# Fitting an antibody Fv to a mixed surface on YbgC

A protein surface with nonpolar and polar groups side by side poses a chemical problem. A binder gains by covering the nonpolar ones, but each polar group it buries gives up water and needs a new partner. The site examined here, on the acyl-CoA thioester hydrolase YbgC from Pseudomonadota, was of this kind, with helices and loops presenting leucines close to amides, hydroxyls and histidines.

Target sequence: MTNTAHIANAHHQWQVRVYWEDTDAGGIVFYANYLKFFERARTEWLRTLGLQQAHMQQALGGMFVVSDTSVRYHRPSRLDDALQIYTELVVCGKATLTLKQSAWLDTDLVSEARIRIGWVNSHTLKPTRLPSALLDTLVNAPRT

Starting antibody Fv: VH: EVQLQQSGTVLARPGTSVKMSCKASGYTLKDYATHWVKQRPGQGLEWIGSIVPMFGMLNYKQKFKGKAKLTAVTSASTAYMEVNSLTNEDSAVYYCTRTTEYNVIAYWGQGTLVTVSA VL: DIQMTQTTSSLSASLGDRVTIGCRASQDIDEELNWYQQKPDGAVRLLIYYVNSLQSGVPSRFSGSGSGTHFSLTISNLEQEDIGTYFCHQNDDEESTFGSGTKLEIK

A model of the two together, with the target as the first chain:
């Protein structure tokens, strides 16, 4: 597996080490834990933009919530593997973002995902419009 | 306890500027939105704009763009509003306010009275 | 711009009465509607946020209802301390708007 559009267009790269708690009885990462790896990578990407969830809630009354996830699994990963997680913003709407994320072991694609997150009012949990400043920050986010 | 302490009454002449302050205590100014609200004598409340220091965010009602300038000095826990080119229409009480974690205006200062007369 | 209309500018009622104050938005604002009380001395406090959520420290005789473009604030069992002017408020990303206010007097 060679570098793909995932790497060439990524905004952020984050390493996740597989720990014992991430694996199942078969000695491989339990498929659902890739969602956690992708979430950690998204959180760290937003942190590089100055967009921490707790701070956004406190100052803006909003937060990002996942509304849709599709994941494809290409090969397993195991204890002590160092996964490289790439994150790319594909679509930036008024109230939603669509991200592509991929997990790599060296040059091998392990898993890839398409994730839609929505900006919601932290009280009602209903979708609401992204503040213009956040939208500007996201659309102008640098690539790797 | 959240408190917003505003600067005192200002008597100003037309064409000048006034800069009023809003000292925050009981919370970290940087972490919350600060809103400013105008009330002319005998009239209702009018939103001017907001500042969120943590994200460098400024929003103004259209009629106040270029008229009002919002700033914050987080090290001094103080938000400021400057109103320029004063006219009689600017004679009002001006409130600074803070939002809750739900982005709702909830905490109000006591107001600063500005009177513009020749 | 979203306009917030309170057609009743003043209202007179007796102690113990049930009072309802209306507010209309010029367009659908979903549930982003708040209510404020301004006392005669000028002090302002939040009563109700997001249509019907009661702010901490506000008596339960205050309640809100509505959706879309039509909203109301109800005060049950009116008390002397309820004298003041009541404002509805909508919060938008770029611009928020207060209603014109309804002055409540007690006979």
């Amino acid at each position: 597996m060679t570098n793909t559009a995932h790497i060439a267009n990524a905004h952020h790269q984050w390493q996740v080490r597989v720990y014992w708690e991430d694996t199942d009885a078969g000695g491989i990462v339990f498929y659902a834990n890739y969602l956690k790896f992708f979430e950690r990578a998204r959180t760290e990407w937003l942190r590089t933009l100055g967009l921490q969830q707790a701070h956004m809630q406190q100052a803006l009354g909003g937060m990002f919530v996942v509304s849709d996830t599709s994941v494809r699994y290409h090969r397993p990963s195991r204890l002590d593997d160092a996964l490289q997680i790439y994150t790319e913003l594909v679509v930036c709407g008024k109230a939603t973002l669509t991200l592509k994320q991929s997990a790599w072991l060296d040059t091998d694609l392990v898993s890839e995902a398409r994730i839609r997150i929505g900006w919601v009012n932290s009280h009602t949990l209903k979708p609401t419009r992204l503040p213009s400043a956040l939208l500007d920050t996201l659309v102008n986010a640098p690539r790797t | 306890e959240v408190q917003l302490q505003q600067s005192g009454t200002v008597l100003a002449r037309p064409g000048t500027s006034v800069k009023m302050s809003c000292k925050a205590s009981g919370y970290t100014l940087k972490d919350y939105a600060t809103h400013w609200v105008k009330q002319r004598p005998g009239q209702g409340l009018e939103w001017i704009g907001s500042i969120v220091p943590m994200f460098g965010m400024l929003n103004y009602k259209q009629k106040f763009k270029g008229k009002a300038k919002l700033t914050a000095v987080t090290s001094a826990s103080t938000a400021y509003m400057e109103v320029n080119s004063l006219t009689n229409e600017d004679s009002a009480v001006y409130y600074c306010t803070r939002t809750t974690e739900y982005n709702v205006i909830a905490y109000w200062g006591q107001g600063t009275l500005v009177t513009v007369s020749a | 711009d979203i306009q917030m209309t309170q057609t009743t500018s003043s209202l007179s009622a007796s102690l113990g009465d049930r009072v309802t104050i209306g507010c209309r938005a010029s367009q659908d604002i979903d549930e982003e509607l708040n209510w404020y009380q301004q006392k005669p001395d000028g002090a302002v406090r939040l009563l109700i946020y997001y249509v019907n959520s009661l702010q901490s420290g506000v008596p339960s005789r205050f309640s809100g209802s509505g959706s879309g473009t039509h909203f109301s604030l109800t005060i049950s069992n009116l008390e002397q301390e309820d004298i003041g002017t009541y404002f509805c408020h909508q919060n938008d990303d770029e611009e928020s708007t207060f209603g014109s206010g309804t002055k409540l007097e007690i006979k």

All structures and changes in binding described here were computed from modelled interfaces, and none was measured. Binder residues carry the prefix H: or L: for the heavy or light chain and are numbered sequentially along each, without an antibody numbering scheme. Residues with no prefix belong to the target.

In the starting model, CDR-H2 lay against a helical patch, where H:Phe55 touched Leu51, His55, Met56, Ala59 and Leu60. H:Tyr102 and L:Tyr50 met the stretch from Asn121 to Thr124, while L:Asp30 and L:Glu31 formed salt bridges with Lys126. A script chose the mutations, and each design was built on and compared with the best so far, called the reference.

## Design 1: H:Asp31Tyr and L:Glu32Tyr

With H:Asp31Tyr and L:Glu32Tyr, predicted binding rose. In CDR-H1, the aspartate had hydrogen-bonded to Gln58, whereas the tyrosine packed against His55 and made a backbone-to-backbone hydrogen bond with Ala59. In CDR-L1, the glutamate had only grazed Asn121 and Thr128, but its replacement packed on Asn121 and hydrogen-bonded to Thr124. Nearby, L:Glu31 gained packing on Thr124 and Lys126, although H:Val52 lost Leu60.

Tyrosine can cover a surface while still offering a hydrogen bond, and it is easier to strip of water than a carboxylate. That plausibly suited both sites, though their contributions could not be separated. This design became the reference.

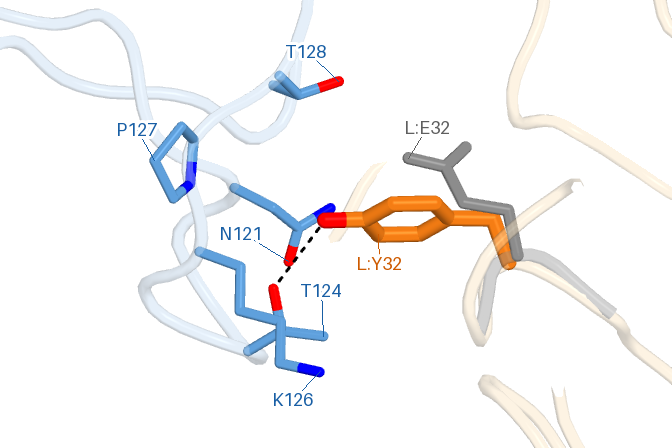
L:Glu32Tyr is shown near Asn121, Thr124 and Lys126, with the old side chain gray, the new one orange and target residues blue. These views use one predicted model apiece and draw its polar contacts as dashes; the discussion ignores those that don't recur across predictions.

## Design 2: H:Tyr32Ser and L:Tyr50Leu

Introduced together, H:Tyr32Ser and L:Tyr50Leu severely compromised the predicted affinity. H:Tyr32 in CDR-H1 had both packed against and hydrogen-bonded to Gln58, which serine scarcely reached. Leucine in CDR-L2 kept the packing on His123 and Thr124 but lost all contact with Asn121. H:Phe55, H:Tyr102 and L:Tyr49 also lost packing, suggesting that the interface had loosened on both sides. Either mutation could have been responsible, and neither was kept.

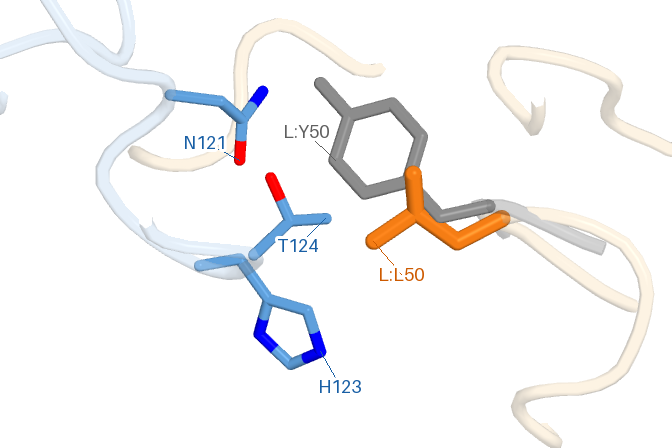
L:Tyr50Leu is shown with Asn121, His123 and Thr124.

## Design 3: H:Phe55Arg, H:Met57Lys, H:Thr99Glu and H:Tyr102Ser

The variant carrying H:Phe55Arg, H:Met57Lys, H:Thr99Glu and H:Tyr102Ser had a computed affinity far below the reference, and it adopted a different pose. In CDR-H2, phenylalanine and methionine had covered the patch around Leu60. Their positively charged replacements lay against Asp136 instead, with the arginine forming a salt bridge. In CDR-H3, H:Glu99 hydrogen-bonded to Ser132 where threonine had made no steady contact, and position 102 left Ser122 and His123 for Thr128.

The new polar contacts apparently did not repay the loss of nonpolar and aromatic packing. The design was discarded.

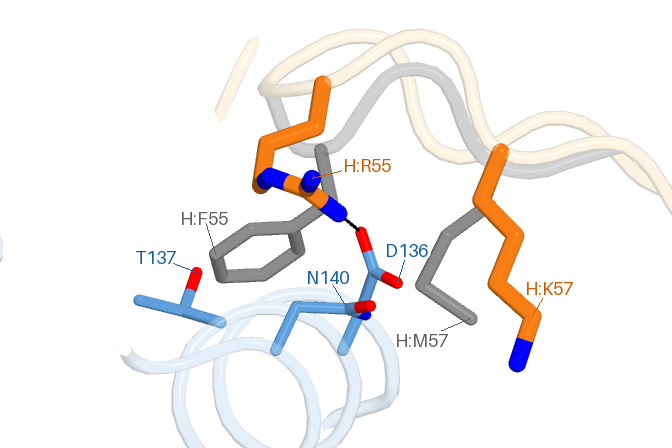
H:Phe55Arg and H:Met57Lys are shown near Asp136, Thr137 and Asn140, with the old binder laid onto the new pose.

## Design 4: L:Asp92Arg

If tested, L:Asp92Arg would be expected to bind about as well as the reference. The aspartate in CDR-L3 had only brushed Arg129. Arginine put a like charge near that residue, and L:Tyr32 lost its hydrogen bond to Thr124. Neither change had much net effect, perhaps because water screens charges at the rim of an interface. The reference was retained.

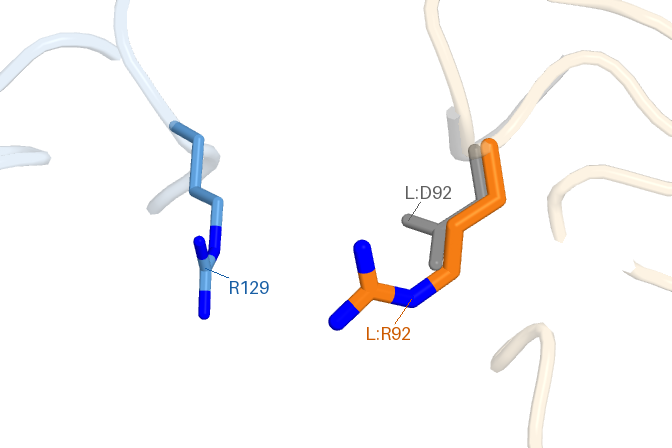
L:Asp92Arg is shown with Arg129.

## Design 5: H:Ala33Val and L:Asp93Pro

In the H:Ala33Val and L:Asp93Pro mutant, modelled binding was greatly diminished. Valine in CDR-H1, like alanine before it, hardly touched Ala59, and proline in CDR-L3 gave up only a marginal contact with Arg129. Elsewhere, L:Glu31 lost its packing on Thr124 and L:Glu94 its packing on Pro131.

These small changes did not explain so large a drop. A branched side chain or a rigid proline may have disturbed the shape of its loop. Both mutations were dropped.

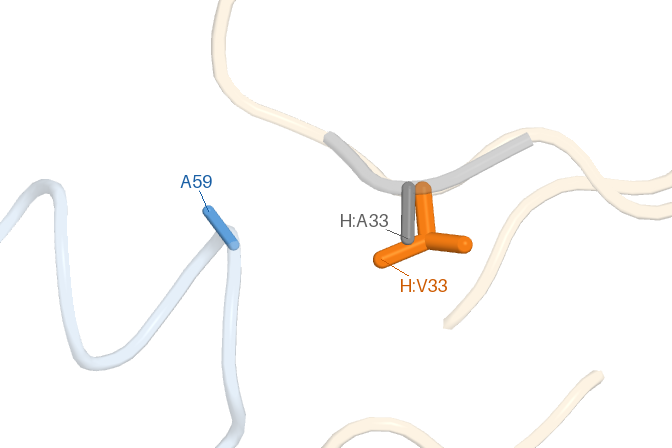
H:Ala33Val is shown with Ala59.

## Design 6: H:Met54Ile

Given H:Met54Ile alone, predicted binding rose. Both side chains packed against His55, so the visible gains lay with their CDR-H2 neighbors: H:Val52 recovered Leu60, and H:Phe55 regained His55. L:Glu31 lost some packing on Lys126.

Isoleucine is branched close to the backbone and less flexible than methionine, and it may have seated the loop better on the helix. The mutation was carried into the new reference.

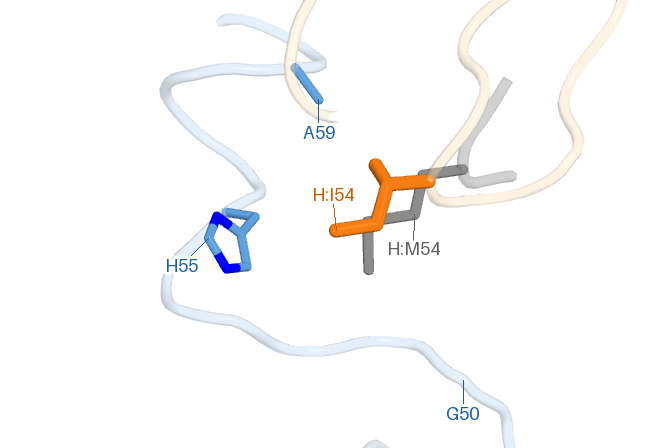
H:Met54Ile is shown with Gly50, His55 and Ala59.

## Design 7: H:Tyr31Asp, H:Ile54Leu, H:Glu101Arg and H:Tyr102His

Introducing H:Tyr31Asp, H:Ile54Leu, H:Glu101Arg and H:Tyr102His lowered the computed affinity. Returning position 31 to aspartate removed the packing on His55 and the backbone bond to Ala59, while leucine at 54 still touched His55. In CDR-H3, arginine kept the backbone hydrogen bond to Ser122 but lost the glutamate's packing on Gln57. Histidine preserved the packing on Ser122 and His123 and added a hydrogen bond to Ser122.

The clearest loss was at position 31, consistent with a useful tyrosine there, but no single cause was isolated. The reference stood.

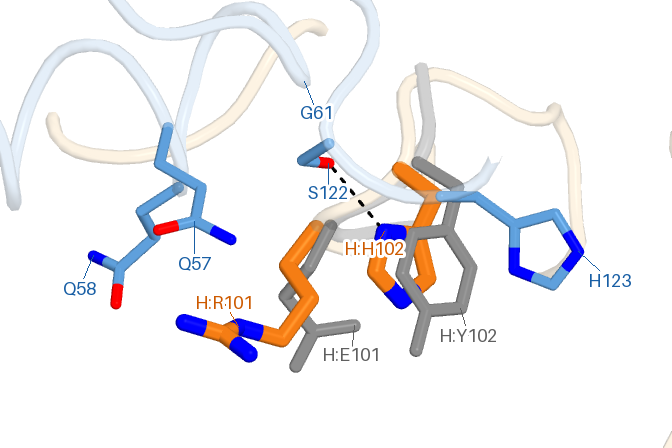
H:Tyr102His and H:Glu101Arg are shown with Gln57, Gln58, Ser122 and His123.

## Design 8: H:Phe55Asn, H:Tyr102Pro, L:Tyr32Phe and L:Tyr49Arg

The variant combining H:Phe55Asn, H:Tyr102Pro, L:Tyr32Phe and L:Tyr49Arg fell far below the reference in predicted affinity. It could not be placed reliably on the target, so only the former contacts were informative. The mutations removed the ring covering the helical patch, the ring on Ser122 and His123, the hydroxyl bonded to Thr124, and a framework ring beside His123. Weakening both sides of the site at once probably left too little to fix the orientation. None of the mutations was kept.

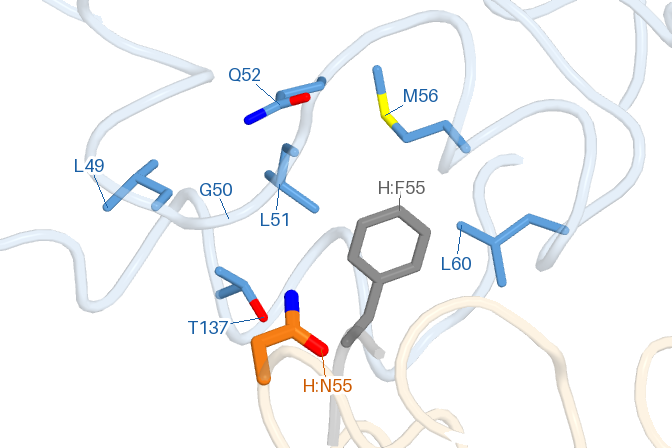
H:Phe55Asn is shown with target residues including Leu51, Met56 and Leu60.

## Design 9: H:Ile54Ala, H:Tyr102Leu, L:Tyr50Thr and L:Glu94Leu

A binder with H:Ile54Ala, H:Tyr102Leu, L:Tyr50Thr and L:Glu94Leu would be expected to trail the reference by a wide margin. Again, no dependable pose emerged. Alanine shortened the side chain that had met His55, and both tyrosines along the Asn121 to Thr124 stretch lost their rings. In CDR-L3, leucine could not reproduce the glutamate's side-chain hydrogen bonding to Ser132. The damage may have been cumulative, and the design was set aside.

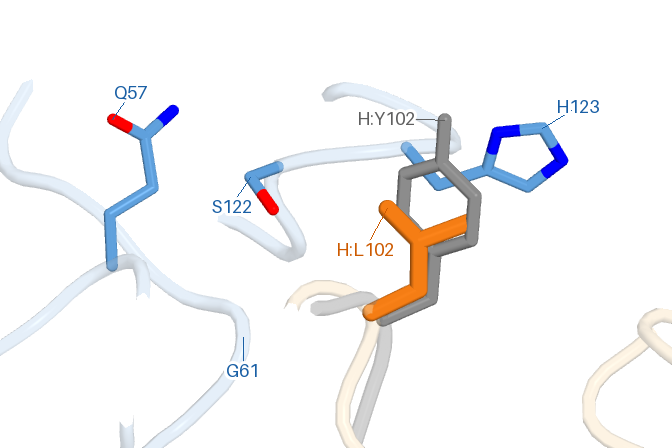
H:Tyr102Leu is shown with Gln57, Gly61, Ser122 and His123.

## Design 10: L:Ser53Asn

In the L:Ser53Asn mutant, predicted binding was preserved. Asparagine took over the serine's hydrogen bond from CDR-L2 to His123, and L:Glu31 regained packing on Lys126. One small polar side chain seemed to serve as well as the other, so the reference was unchanged.

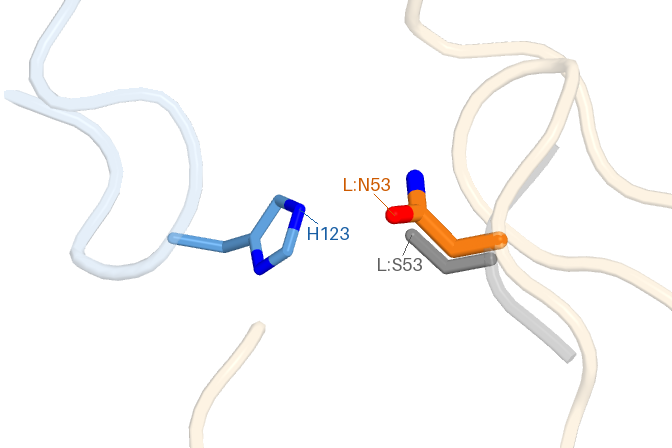
L:Ser53Asn is shown with His123.

## Design 11: H:Ile54Val and L:Tyr50Met

With H:Ile54Val and L:Tyr50Met, modelled binding stayed about level. Valine, branched like isoleucine, still packed against His55. Methionine retained His123 but lost Asn121 and Thr124. The salt bridge from L:Asp30 to Lys126 also disappeared, as did packing by H:Asn103 and L:Glu31.

The contacts did not explain why so many losses cost so little. The result did suggest that the tyrosine's bond to Asn121 was dispensable, and thus unlikely to account for Design 2 by itself. The mutations were not adopted.

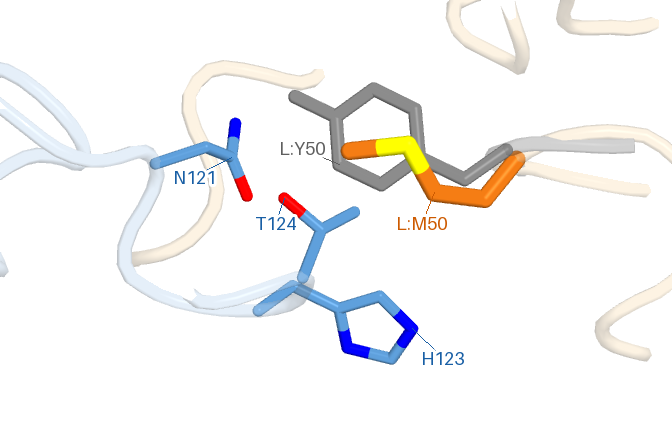
L:Tyr50Met is shown with Asn121, His123 and Thr124.

## Design 12: H:Phe55Arg, H:Glu101His, L:Tyr49Phe and L:Ser53Val

Introduced as a set, H:Phe55Arg, H:Glu101His, L:Tyr49Phe and L:Ser53Val sharply reduced the predicted affinity, and the pose shifted. Arginine touched Gly50 and abandoned the whole patch that phenylalanine had covered, while H:Val52 lost Leu60. Histidine at 101 kept the glutamate's contacts with Gln57 and Ser122. Both new light-chain residues fell almost out of reach of His123, and L:Tyr50 lost packing on Asn121.

As in Design 3, a charge at position 55 seemed poorly matched to a leucine-rich surface, though other mutations again accompanied it. The design was rejected.

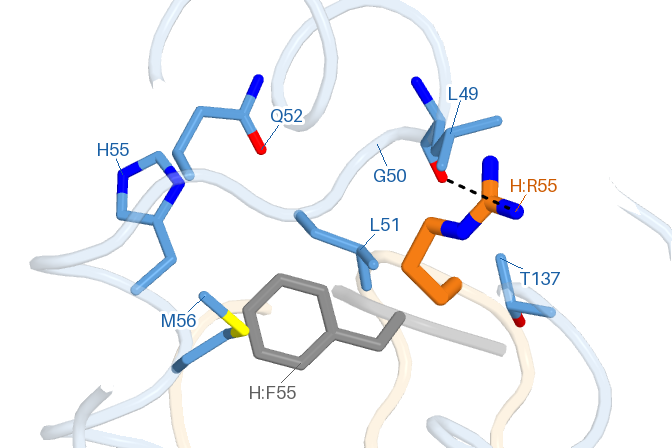
H:Phe55Arg is shown with target residues including Gly50, Leu51, His55 and Met56.

## Design 13: L:Tyr50His

The L:Tyr50His variant roughly matched the reference in computed affinity. The smaller ring lost Asn121 but packed on His123 and Thr124 and hydrogen-bonded to His123. Around it, L:Ser53 lost its own bond to His123, and H:Tyr102 gave up packing on Ser122 while gaining a backbone hydrogen bond to Asn121. The polar partners had apparently been exchanged at little cost. Tyrosine remained in the reference.

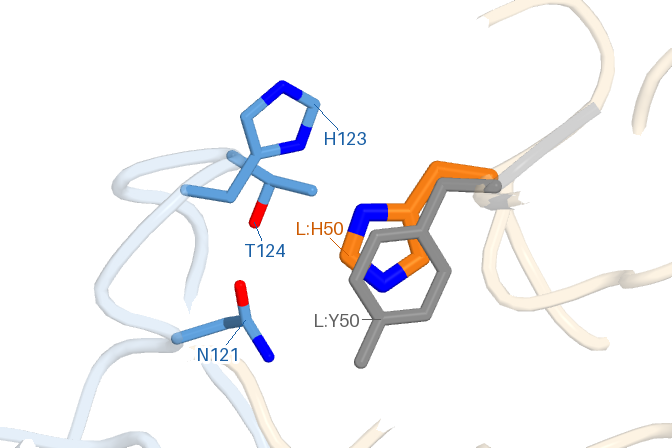
L:Tyr50His is shown with Asn121, His123 and Thr124.

## Design 14: H:Asn59Thr, H:Asn103Gly, L:Ser53Asn and L:Glu95Ala

If tested, the combination of H:Asn59Thr, H:Asn103Gly, L:Ser53Asn and L:Glu95Ala would be expected to come out ahead of the reference. Threonine in CDR-H2 only skimmed Ser132 and Ala133, much as asparagine had skimmed Ser132. Glycine in CDR-H3 gave up packing on Leu60 and lay lightly against Gly61. L:Asn53 made no hydrogen bond to His123 this time, and position 95 in CDR-L3 had no steady contact before or after.

No new contact accounted for the gain. Removing an amide from beside Leu60, or a charge from CDR-L3, might have helped, while L:Ser53Asn had been neutral alone. All four mutations entered the reference.

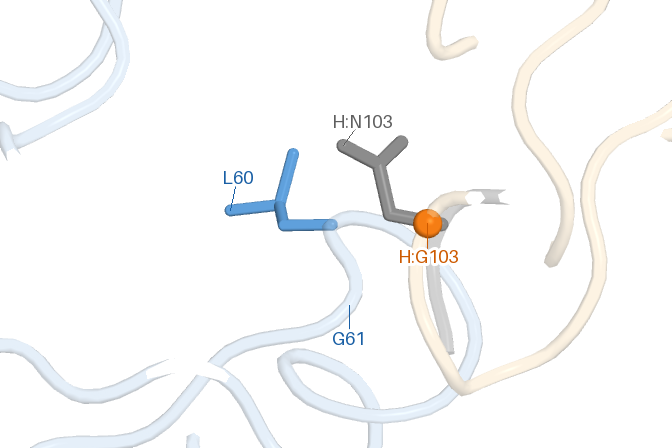
H:Asn103Gly is shown with Leu60 and Gly61.

## Design 15: L:Tyr32Ser and L:Glu94Asn

In the L:Tyr32Ser and L:Glu94Asn mutant, predicted binding was diminished. Serine made none of the tyrosine's contacts with Asn121 and Thr124, and L:Glu31 also lost Thr124. Asparagine still packed on Pro131 and Ser132 and bonded to the backbone of Leu130 and Ser132, but it lost the bond to the Ser132 side chain. Since position 94 stayed engaged, the missing ring was the likelier cause, although it was not tested alone. The reference was retained.

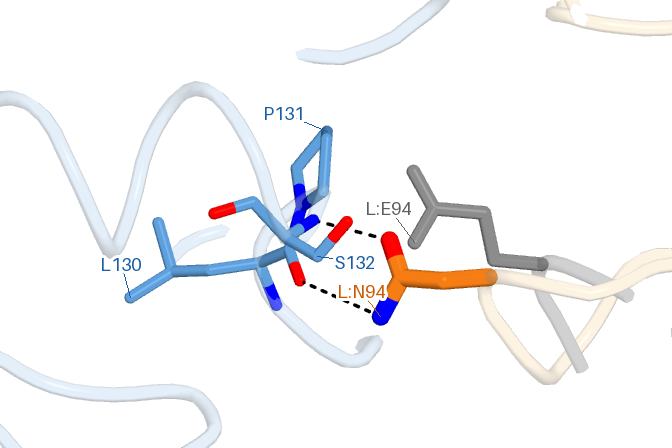
L:Glu94Asn is shown with Leu130, Pro131 and Ser132.

## The resulting Fv

Design 14 was the best overall, with a confidently modelled interface and predicted binding far better than at the start. It carried H:Asp31Tyr and L:Glu32Tyr from Design 1, H:Met54Ile from Design 6, and its own H:Asn59Thr, H:Asn103Gly, L:Ser53Asn and L:Glu95Ala.

Final sequence: VH: EVQLQQSGTVLARPGTSVKMSCKASGYTLKYYATHWVKQRPGQGLEWIGSIVPIFGMLTYKQKFKGKAKLTAVTSASTAYMEVNSLTNEDSAVYYCTRTTEYGVIAYWGQGTLVTVSA VL: DIQMTQTTSSLSASLGDRVTIGCRASQDIDEYLNWYQQKPDGAVRLLIYYVNNLQSGVPSRFSGSGSGTHFSLTISNLEQEDIGTYFCHQNDDEASTFGSGTKLEIK

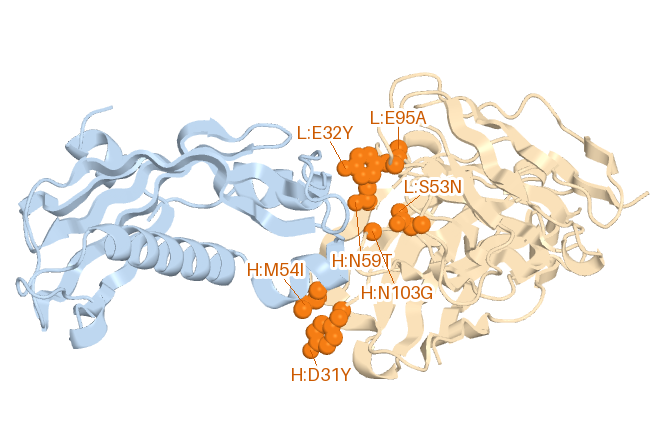
The final complex is shown with the target in pale blue, the binder in pale orange and the side chains that differ from the start as orange spheres.

## What the target wants from a binder

On the helical side, the predictions favored nonpolar cover. H:Phe55 spanned the patch from Leu51 to Leu60, supported by H:Val52 and H:Met57. Isoleucine at H:54, against His55, was the only mutation predicted to improve binding on its own. Tyrosines at H:31 and H:32 added packing and hydrogen bonds around Gln58 and Ala59.

Along Asn121 to Thr124, they favored rings with polar groups, particularly H:Tyr102 and L:Tyr32. Position L:50 was more permissive, accepting histidine and, alongside H:Ile54Val, methionine, while L:53 took serine or asparagine. The best design also kept acidic residues at L:30 and L:31 beside Lys126, and L:Glu94 bonded to Ser132.

The predictions disfavored designs that put a charged or polar residue at H:55, replaced H:Tyr102, shrank either Tyr32 to serine, or combined valine at H:33 with proline at L:93. Each warning came from mutations made in groups, so it applies most firmly to those combinations. Overall, the models favored keeping both the helical patch and the polar loop covered, and new hydrogen bonds or salt bridges did not rescue designs that gave up that packing.